Fitting a nanobody to a bacterial SH3-like domain

A binder at this site has to cover oily side chains while satisfying the charges and backbone groups right beside them. Leucine and phenylalanine lie among arginines, acidic residues and several glycines, much of this on beta strands, and any polar group that loses its water needs a new partner. The target is a histone acetyltransferase Rv0428c-like SH3 domain-containing protein from Micrococcaceae, possibly just one domain of it, and the binder is a 122-residue nanobody.

Target sequence: MESDFFDTLPTGRRVVLRYRLPACEVPAGAPRYSDALGSFLGFQGASVRILTRSGEVLVPLASVTLAKEVPEAPARRRPREPYSGA

Starting nanobody: QVQLVESGGGLVQAGGSLRLSCAASGSISSFDLVGWYRQAPGKQRELVAVITRDGTPLYADSVEGRSTISSDNAKNTVYLQLSSLKPEDTAVYYCNAEVVRRRPGEPYESYWGQGTQVTVSS

A model of the two together, with the target as the first chain:
Amino acid sequence: MESDFFDTLPTGRRVVLRYRLPACEVPAGAPRYSDALGSFLGFQGASVRILTRSGEVLVPLASVTLAKEVPEAPARRRPREPYSGA
Amino acid sequence: QVQLVESGGGLVQAGGSLRLSCAASGSISSFDLVGWYRQAPGKQRELVAVITRDGTPLYADSVEGRSTISSDNAKNTVYLQLSSLKPEDTAVYYCNAEVVRRRPGEPYESYWGQGTQVTVSS
């Protein structure tokens, strides 16, 4: 599913990826998911490269549970809705 | 193989400007991303600015508004204009060109220059 999304996505497009955190990085009771928001830079091995505000991150494709393109709307965006894990 | 050679680094006072150049031994238009990374002592290498095949510039948040990346495909050269330089911009700046794959496991081509030192004094 997520690989079909990336098949036609140009490099540089802005995306959000929700991904599952490894159990060793999750405190008891904390959410098991996180989001990566930024520009798609392709793949490195089996990971998706995303340029975020804090720099480039690698997100293992196998951990991605949601991927979608988001607009490049800068100022005046409403705060993101809180999300709940499964 | 493509060889990349950086130039234009040096010592500059805070608030100053530099233009970095990256000359490629072959066509840069064949790459999906061409641009600049930097590495300060004791830190991980970080993306500064890249330009996509279709000419779209992407900037790290730390340099957005203070840098301009451009390319001259006829000269196989990529430029990074840095302005309003801060001591925190001190690093070795590396040119990078890569063919980005959109599927996991596909061959990955990435080429790096030798780096050029930028030192910003306070």
């Amino acid at each position: 599913m997520e690989s079909d999304f990336f098949d036609t996505l140009p490099t540089g497009r802005r995306v959000v990826l929700r991904y599952r955190l490894p159990a060793c990085e999750v405190p008891a009771g904390a959410p098991r998911y996180s989001d990566a928001l930024g520009s798609f830079l392709g793949f490195q091995g089996a990971s998706v490269r995303i340029l975020t505000r804090s720099g480039e991150v690698l997100v293992p494709l196998a951990s991605v549970t949601l991927a979608k393109e988001v607009p490049e709307a800068p100022a005046r965006r409403r705060p993101r809705e809180p999300y709940s894990g499964a | 193989q493509v060889q990349l050679v950086e130039s234009g680094g040096g010592l500059v006072q805070a608030g100053g400007s530099l233009r970095l150049s990256c000359a490629a031994s072959g066509s840069i238009s064949s790459f999906d991303l061409v641009g600049w990374y930097r590495q300060a002592p004791g830190k991980q290498r970080e993306l500064v600015a890249v330009i996509t095949r279709d000419g779209t510039p992407l900037y790290a948040d730390s340099v957005e508004g203070r840098s301009t990346i451009s390319s001259d495909n006829a000269k196989n050269t990529v430029y990074l204009q840095l302005s309003s330089l801060k001591p925190e911009d001190t690093a070795v700046y590396y040119c990078n060109a890569e063919v980005v794959r959109r599927r996991p496991g596909e061959p990955y081509e990435s080429y790096w220059g030798q780096g050029t030192q930028v030192t910003v004094s306070s």

All structures and binding effects described here are computed, not measured. Residues are numbered sequentially along each chain, without an antibody numbering scheme.

At the start, the nanobody's first two binding loops, CDR1 and CDR2, lie against target Thr11, Gly12, Ser39 and Leu41. Its framework meets target Arg49, Leu51, Arg53 and Glu56, while the third loop, CDR3, follows the target from Gly42 to Ala46. Each design is made from the best one so far, called the template.

What happens when L33H puts a polar ring into CDR1?

Result: Predicted affinity is about the same, and the template stays. Binder Leu33 rests against target Thr11 and Leu41. Histidine keeps the Thr11 contact and hydrogen-bonds to the Leu41 backbone, while binder Asp32 gains a backbone hydrogen bond to Thr11. Meanwhile, binder Thr52 leaves target Thr11, binder Leu58 leaves target Gly12, and binder Arg103 loses its salt bridge to target Asp7. The gains and losses may roughly cancel.

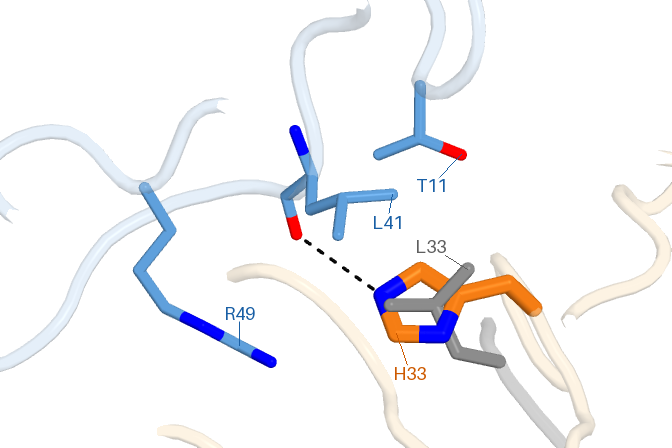
L33H beside target Thr11, Leu41 and Arg49, with the old side chain in gray, the new one in orange and target residues in blue. In every panel, a dashed line is a polar contact in that particular model; the discussion ignores those that don't recur across predictions.

What comes of removing two CDR3 side chains with E98G and Y108G?

Result: The predicted effect is roughly neutral, so neither replacement is kept. Binder Glu98 gives up its salt bridge with target Arg49, while Tyr108 only grazes the target to begin with. Binder Arg103 also parts from target Asp7, but binder Asp61 and Glu64 form salt bridges with target Arg76, which may compensate.

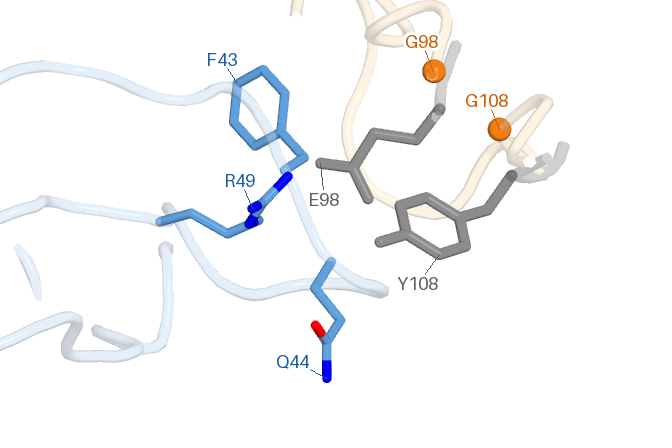
E98G and Y108G with target Phe43, Gln44 and Arg49.

How does the nanobody respond to T52S in CDR2 with R102T in CDR3?

Result: Predicted affinity falls. In the template, binder Thr52 touches target Thr11, and binder Arg102 lies against target Asp7 while hydrogen-bonding to the Leu9 backbone. Serine lacks threonine's methyl group, and threonine lacks arginine's reach. Either loss could matter, but this design has no reliable bound structure to inspect.

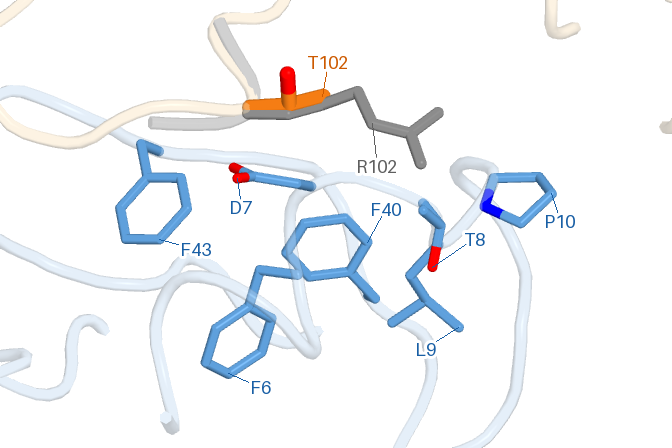
R102T near target Phe6, Asp7, Leu9 and Phe43.

Does it matter if L58M exchanges one hydrophobic CDR2 side chain for another?

Result: The predicted effect is negative. Binder Leu58 sits against target Gly12 and Ser39, small residues that allow a close approach. With methionine, the nanobody's placement becomes uncertain. Leucine's compact, branched shape may suit this spot better than a longer, more flexible chain.

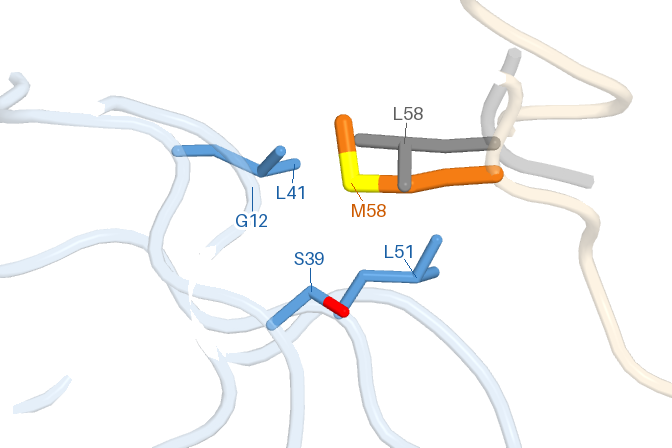
L58M among target Gly12, Ser39, Leu41 and Leu51.

What about changing both the CDR1 and CDR2 leucines, with L33I and L58F?

Result: Predicted affinity falls steeply. No dependable arrangement succeeds the old packing of binder Leu33 on target Thr11 and Leu41, and of binder Leu58 on target Gly12 and Ser39. Isoleucine branches closer to the backbone and phenylalanine adds a rigid ring, so either could be a poor fit despite being oily.

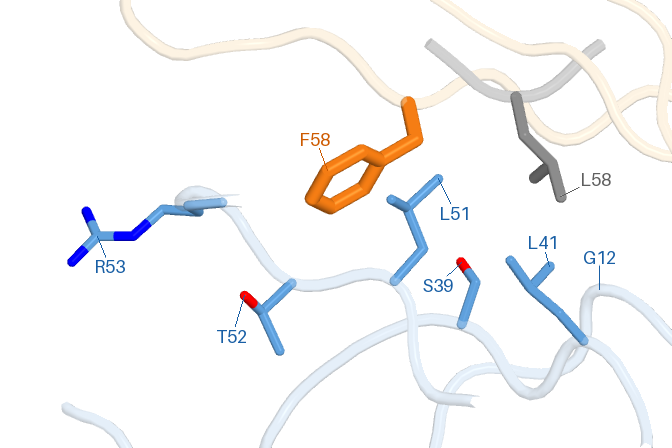
L58F with target Gly12, Ser39, Leu41, Leu51 and Arg53.

How do two polar replacements, L58H in CDR2 and V100S in CDR3, fare?

Result: The predicted effect is strongly negative. Binder Val100 normally covers target Gly42, much as binder Leu58 covers target Gly12. A glycine leaves room for a nonpolar group to lie close to the backbone, and polar substitutes may be costlier to bury there. The complex is too uncertain to show what either new residue does.

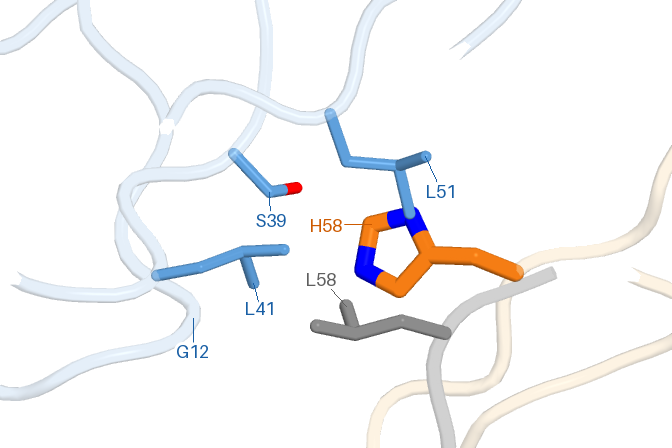
L58H next to target Gly12, Ser39, Leu41 and Leu51.

What does R101Q, trading a CDR3 charge for a neutral amide, do?

Result: The modelled interface improves, and this design becomes the template. Binder Arg101 holds target Phe43 through a hydrogen bond between their backbones. Glutamine preserves that bond, settles against target Phe43 and Gln44, and hydrogen-bonds to the backbone of target Gly45. Its shorter side chain seems to place a polar group just where the target backbone can use one.

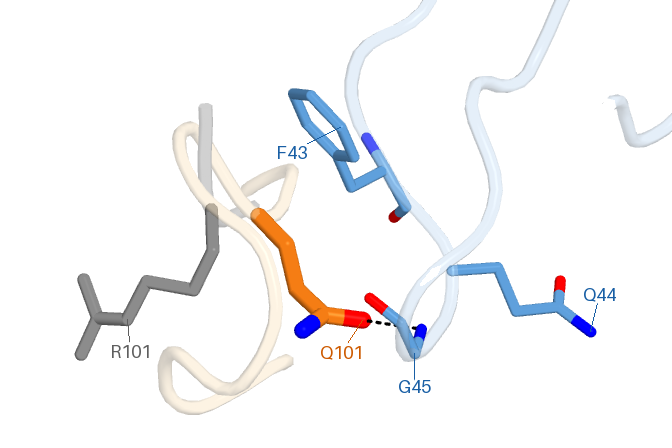
R101Q alongside target Phe43, Gln44 and Gly45.

What follows when L58E brings a negative charge into CDR2?

Result: There is a large fall in predicted affinity. Binder Leu58's fit against target Gly12 and Ser39 gives way to a complex that cannot be modelled with confidence. A carboxylate is expensive to strip of water, and neither target residue offers a positive charge in return, which plausibly explains why glutamate fares so poorly.

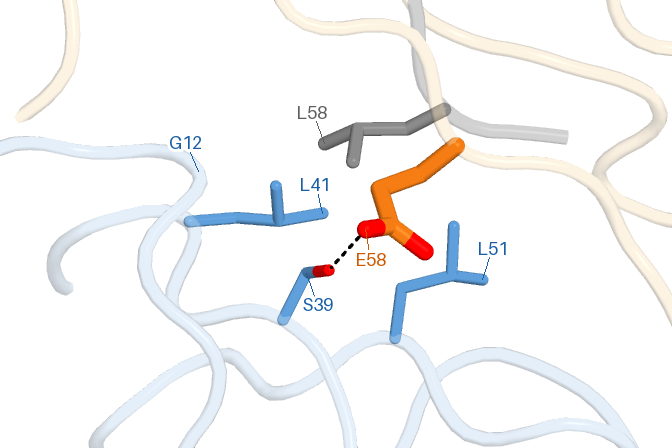
L58E near target Gly12, Ser39, Leu41 and Leu51.

How does a smaller CDR1 residue, L33V, combine with a larger CDR3 residue, P104Y?

Result: The modelled interface deteriorates sharply. Binder Val33 loses target Leu41 and only brushes Thr11. In this template, binder Pro104 contacts target Phe43 and Leu61, whereas tyrosine contacts Ala46 and Leu61. Binder Arg102 also loses a hydrogen bond to the target's Phe6 backbone, although binder Asp61 gains a backbone bond with target Arg53. Lost packing at either replaced position could be responsible.

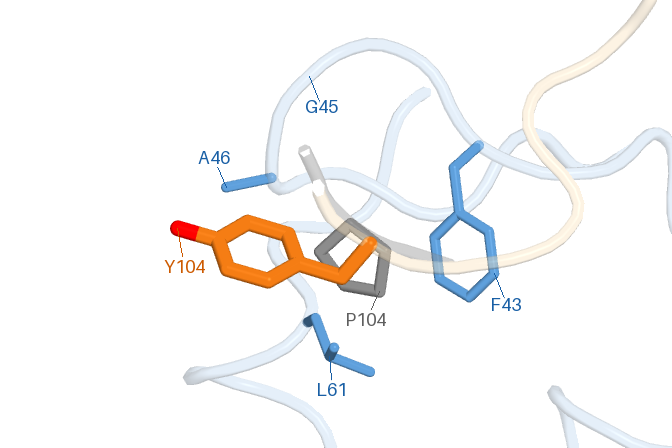
P104Y with target Phe43, Gly45, Ala46 and Leu61.

What if histidine enters both CDR2 and CDR3, through L58H and P104H?

Result: Predicted affinity falls a long way. Binder His58 hydrogen-bonds to target Ser39 and lies against Ser39 and Leu51, but no longer covers Gly12. Binder His104 leaves target Phe43 and Leu61 for a glancing contact with Asp7. The new hydrogen bond apparently cannot pay for the packing surrendered, though the cost cannot be divided between the replacements.

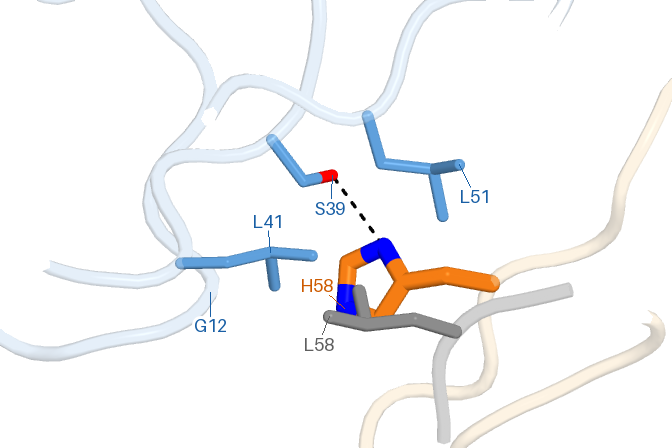
L58H shown with target Gly12, Ser39, Leu41 and Leu51.

What is the effect of pairing E98Q with P104I in CDR3?

Result: Predicted affinity rises, and both replacements join the template. Binder Gln98 keeps hold of target Arg49, with a hydrogen bond in place of the salt bridge. Binder Ile104 retains proline's contacts with target Phe43 and Leu61 and adds Ala46. Elsewhere, binder Tyr37 gains packing against target Glu56, and binder Arg102 loses its bond to the target's Phe6 backbone. A branched hydrocarbon on a nonpolar patch is an appealing explanation, but neither replacement is tested alone.

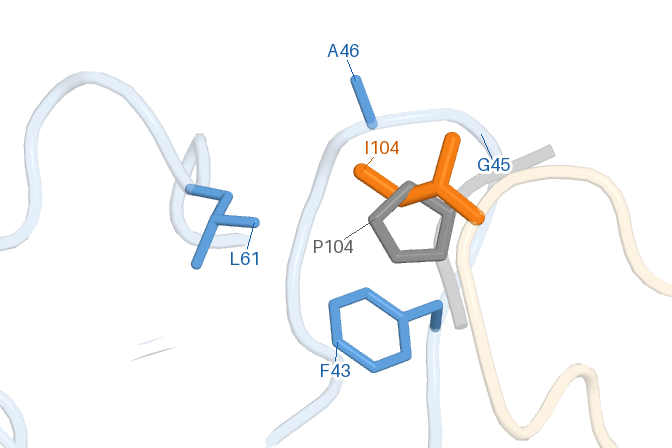
P104I beside target Phe43, Gly45, Ala46 and Leu61.

How do the aromatic replacements T52Y in CDR2 and Q98W in CDR3 play out?

Result: The predicted effect is large and negative. In the template, binder Thr52 meets target Thr11 and binder Gln98 bonds to target Arg49. Both new rings need much more room, so crowding is plausible, but the design yields no trustworthy binding geometry to confirm it.

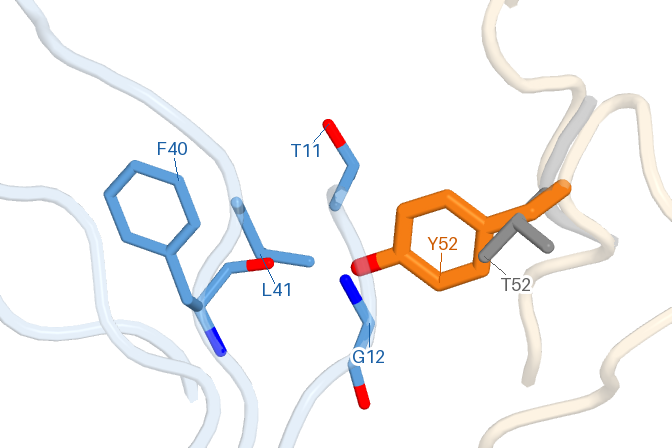
T52Y, overlaid on the template's pose, with target Thr11, Gly12, Phe40 and Leu41.

And if that CDR2 position changes alone, with T52Q?

Result: The modelled interface deteriorates greatly. Where threonine rests on target Thr11, glutamine only skims Thr11 and Gly12. Binder Leu33 also loses target Thr11, and binder Tyr37 loses its packing against target Glu56, though binder Val100 picks up Thr11. Since the L33H design loses the Thr52 contact at little predicted cost, the trouble here may be a longer side chain unsettling its neighbors.

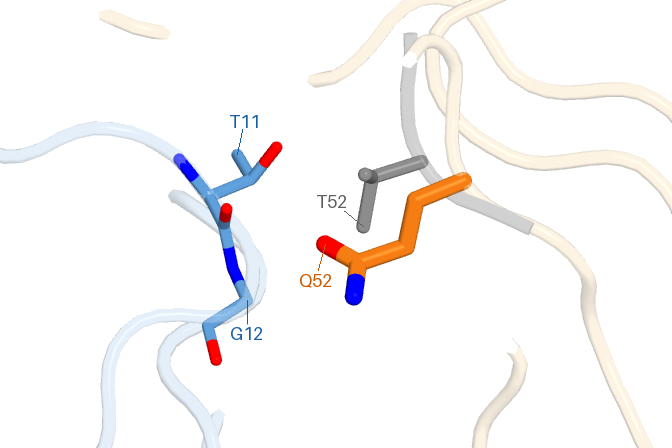
T52Q next to target Thr11 and Gly12.

What do V99K and Y108A do, adding a charge to CDR3 and removing a ring?

Result: The predicted effect is positive, and the template takes on both replacements. Binder position 99 has no lasting contact with the target as either valine or lysine, and alanine at 108 removes tyrosine's faint touch on target Arg49. The contacts do not explain this gain.

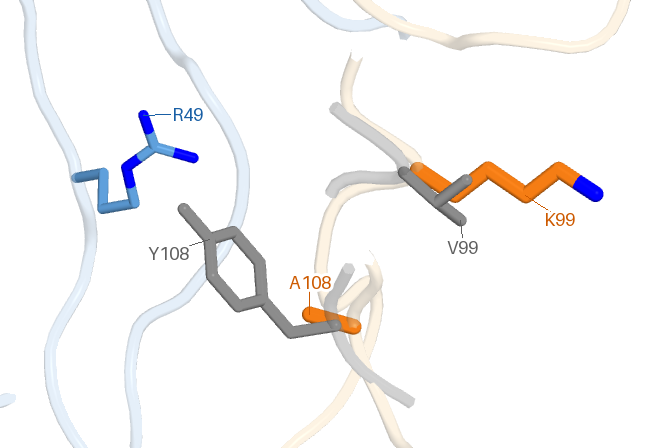
Y108A and V99K with target Arg49.

Where does combining L33R in CDR1 with L58I in CDR2 lead?

Result: Predicted affinity falls heavily. The template has binder Leu33 against target Leu41 and binder Leu58 against target Gly12 and Ser39, while the new design cannot be placed reliably. Arginine brings a long, charged chain to an oily contact, and isoleucine shifts the branch point. Either might spoil the fit.

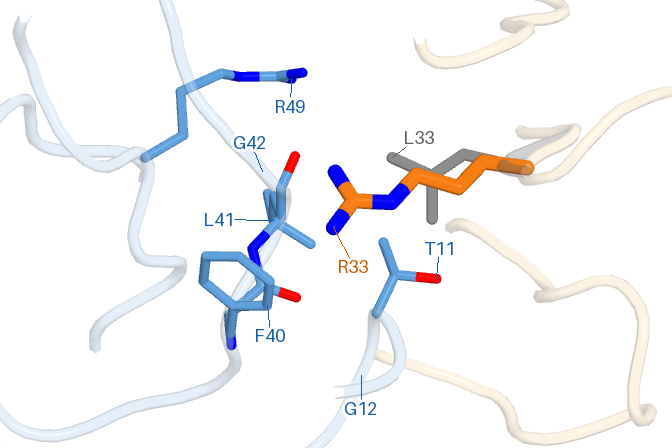
L33R, superimposed on the template's pose, near target Thr11, Leu41, Gly42 and Arg49.

What happens when Q101R and I104P restore two original CDR3 residues?

Result: The modelled interface deteriorates markedly. Binder Arg101 keeps the backbone bond to target Phe43 but lacks glutamine's packing on Phe43 and Gly45 and its hydrogen bond to Gly45. Binder Pro104 touches the same target residues as isoleucine. Binder Gly105 regains a backbone bond with target Gly45, while binder Leu47 loses target Glu56. The outcome agrees with the earlier predicted benefit of Gln101, although proline's share is unknown.

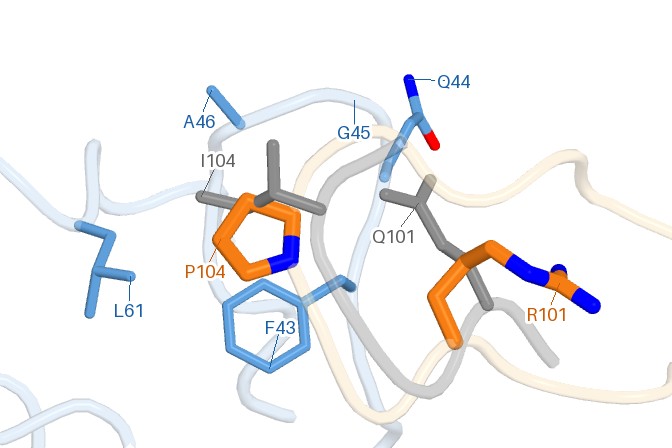
I104P and Q101R along target Phe43, Gln44, Gly45, Ala46 and Leu61.

How does the design fare with Y59V in CDR2 and R102Y in CDR3?

Result: The predicted effect is negative. Binder position 59 scarcely reaches target Leu51 with either side chain. In this template, binder Arg102 hydrogen-bonds to the backbone of target Phe6 and Leu9, and tyrosine exchanges those bonds for packing against Thr11. Arginine is well suited to donating to several carbonyls at once, so its loss is a likely cause, though Y59V may contribute.

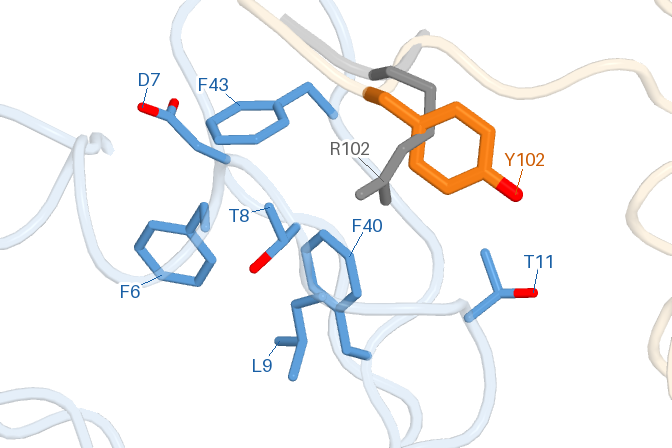
R102Y among target Phe6, Asp7, Leu9 and Thr11.

What does trimming a CDR1 side chain to a methyl group with L33A do?

Result: Predicted affinity falls sharply, and the bound arrangement becomes uncertain. Alanine is probably too short to reproduce binder Leu33's contact with target Leu41. Histidine, tolerated in the starting template, still reaches that residue's backbone, which suggests that reach matters more here than strict hydrophobicity.

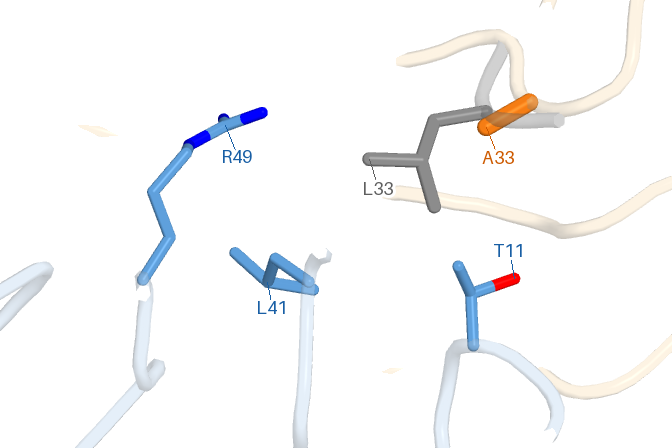
L33A, laid over the template's pose, with target Thr11, Leu41 and Arg49.

The best design overall carries E98Q, V99K, R101Q, P104I and Y108A, all in CDR3. Its interface is modelled with confidence, and its predicted affinity is far above that of the starting nanobody.

Final nanobody: QVQLVESGGGLVQAGGSLRLSCAASGSISSFDLVGWYRQAPGKQRELVAVITRDGTPLYADSVEGRSTISSDNAKNTVYLQLSSLKPEDTAVYYCNAQKVQRRIGEPAESYWGQGTQVTVSS

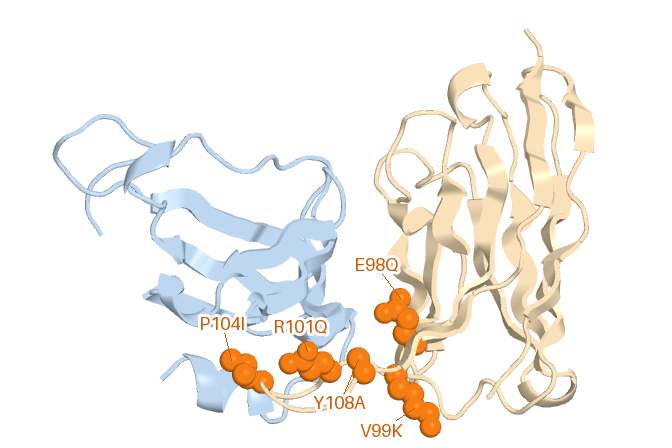
The whole final complex, with the target in pale blue, the binder in pale orange and side chains that differ from the start as orange spheres.

For this target, the predictions favor a CDR3 that combines backbone hydrogen bonds with compact hydrophobic packing. On the binder, that means glutamine at 101 to engage target Phe43 and Gly45, and arginine at 102 to reach the backbone of target Phe6 and Leu9. Valine at 100 covers target Gly42, an aliphatic residue such as isoleucine at 104 spans target Phe43, Ala46 and Leu61, and neutral glutamine at 98 is enough to partner target Arg49. Of these positions, only 101 is tested alone, so the other preferences are less certain. Binder Lys99 and Ala108 are favored as a pair, without a clear structural reason.

Outside CDR3, the predictions favor leucine at binder position 58, over target Gly12 and Ser39, and a side chain of about leucine's size at 33, reaching target Leu41. Binder Thr52 is best left in place, even though it is not a steady contact in the final model. The framework supplies further contacts, none of them tested by replacement: binder Tyr37 and Leu47 cover target Glu56 and Leu51 between them, and binder Asp61 forms a salt bridge with target Arg53. The choices to avoid are a negative charge or a different shape at binder position 58, a very short side chain at 33, a longer one at 52 and, more tentatively, polar rings at 104 or the loss of arginine at 102.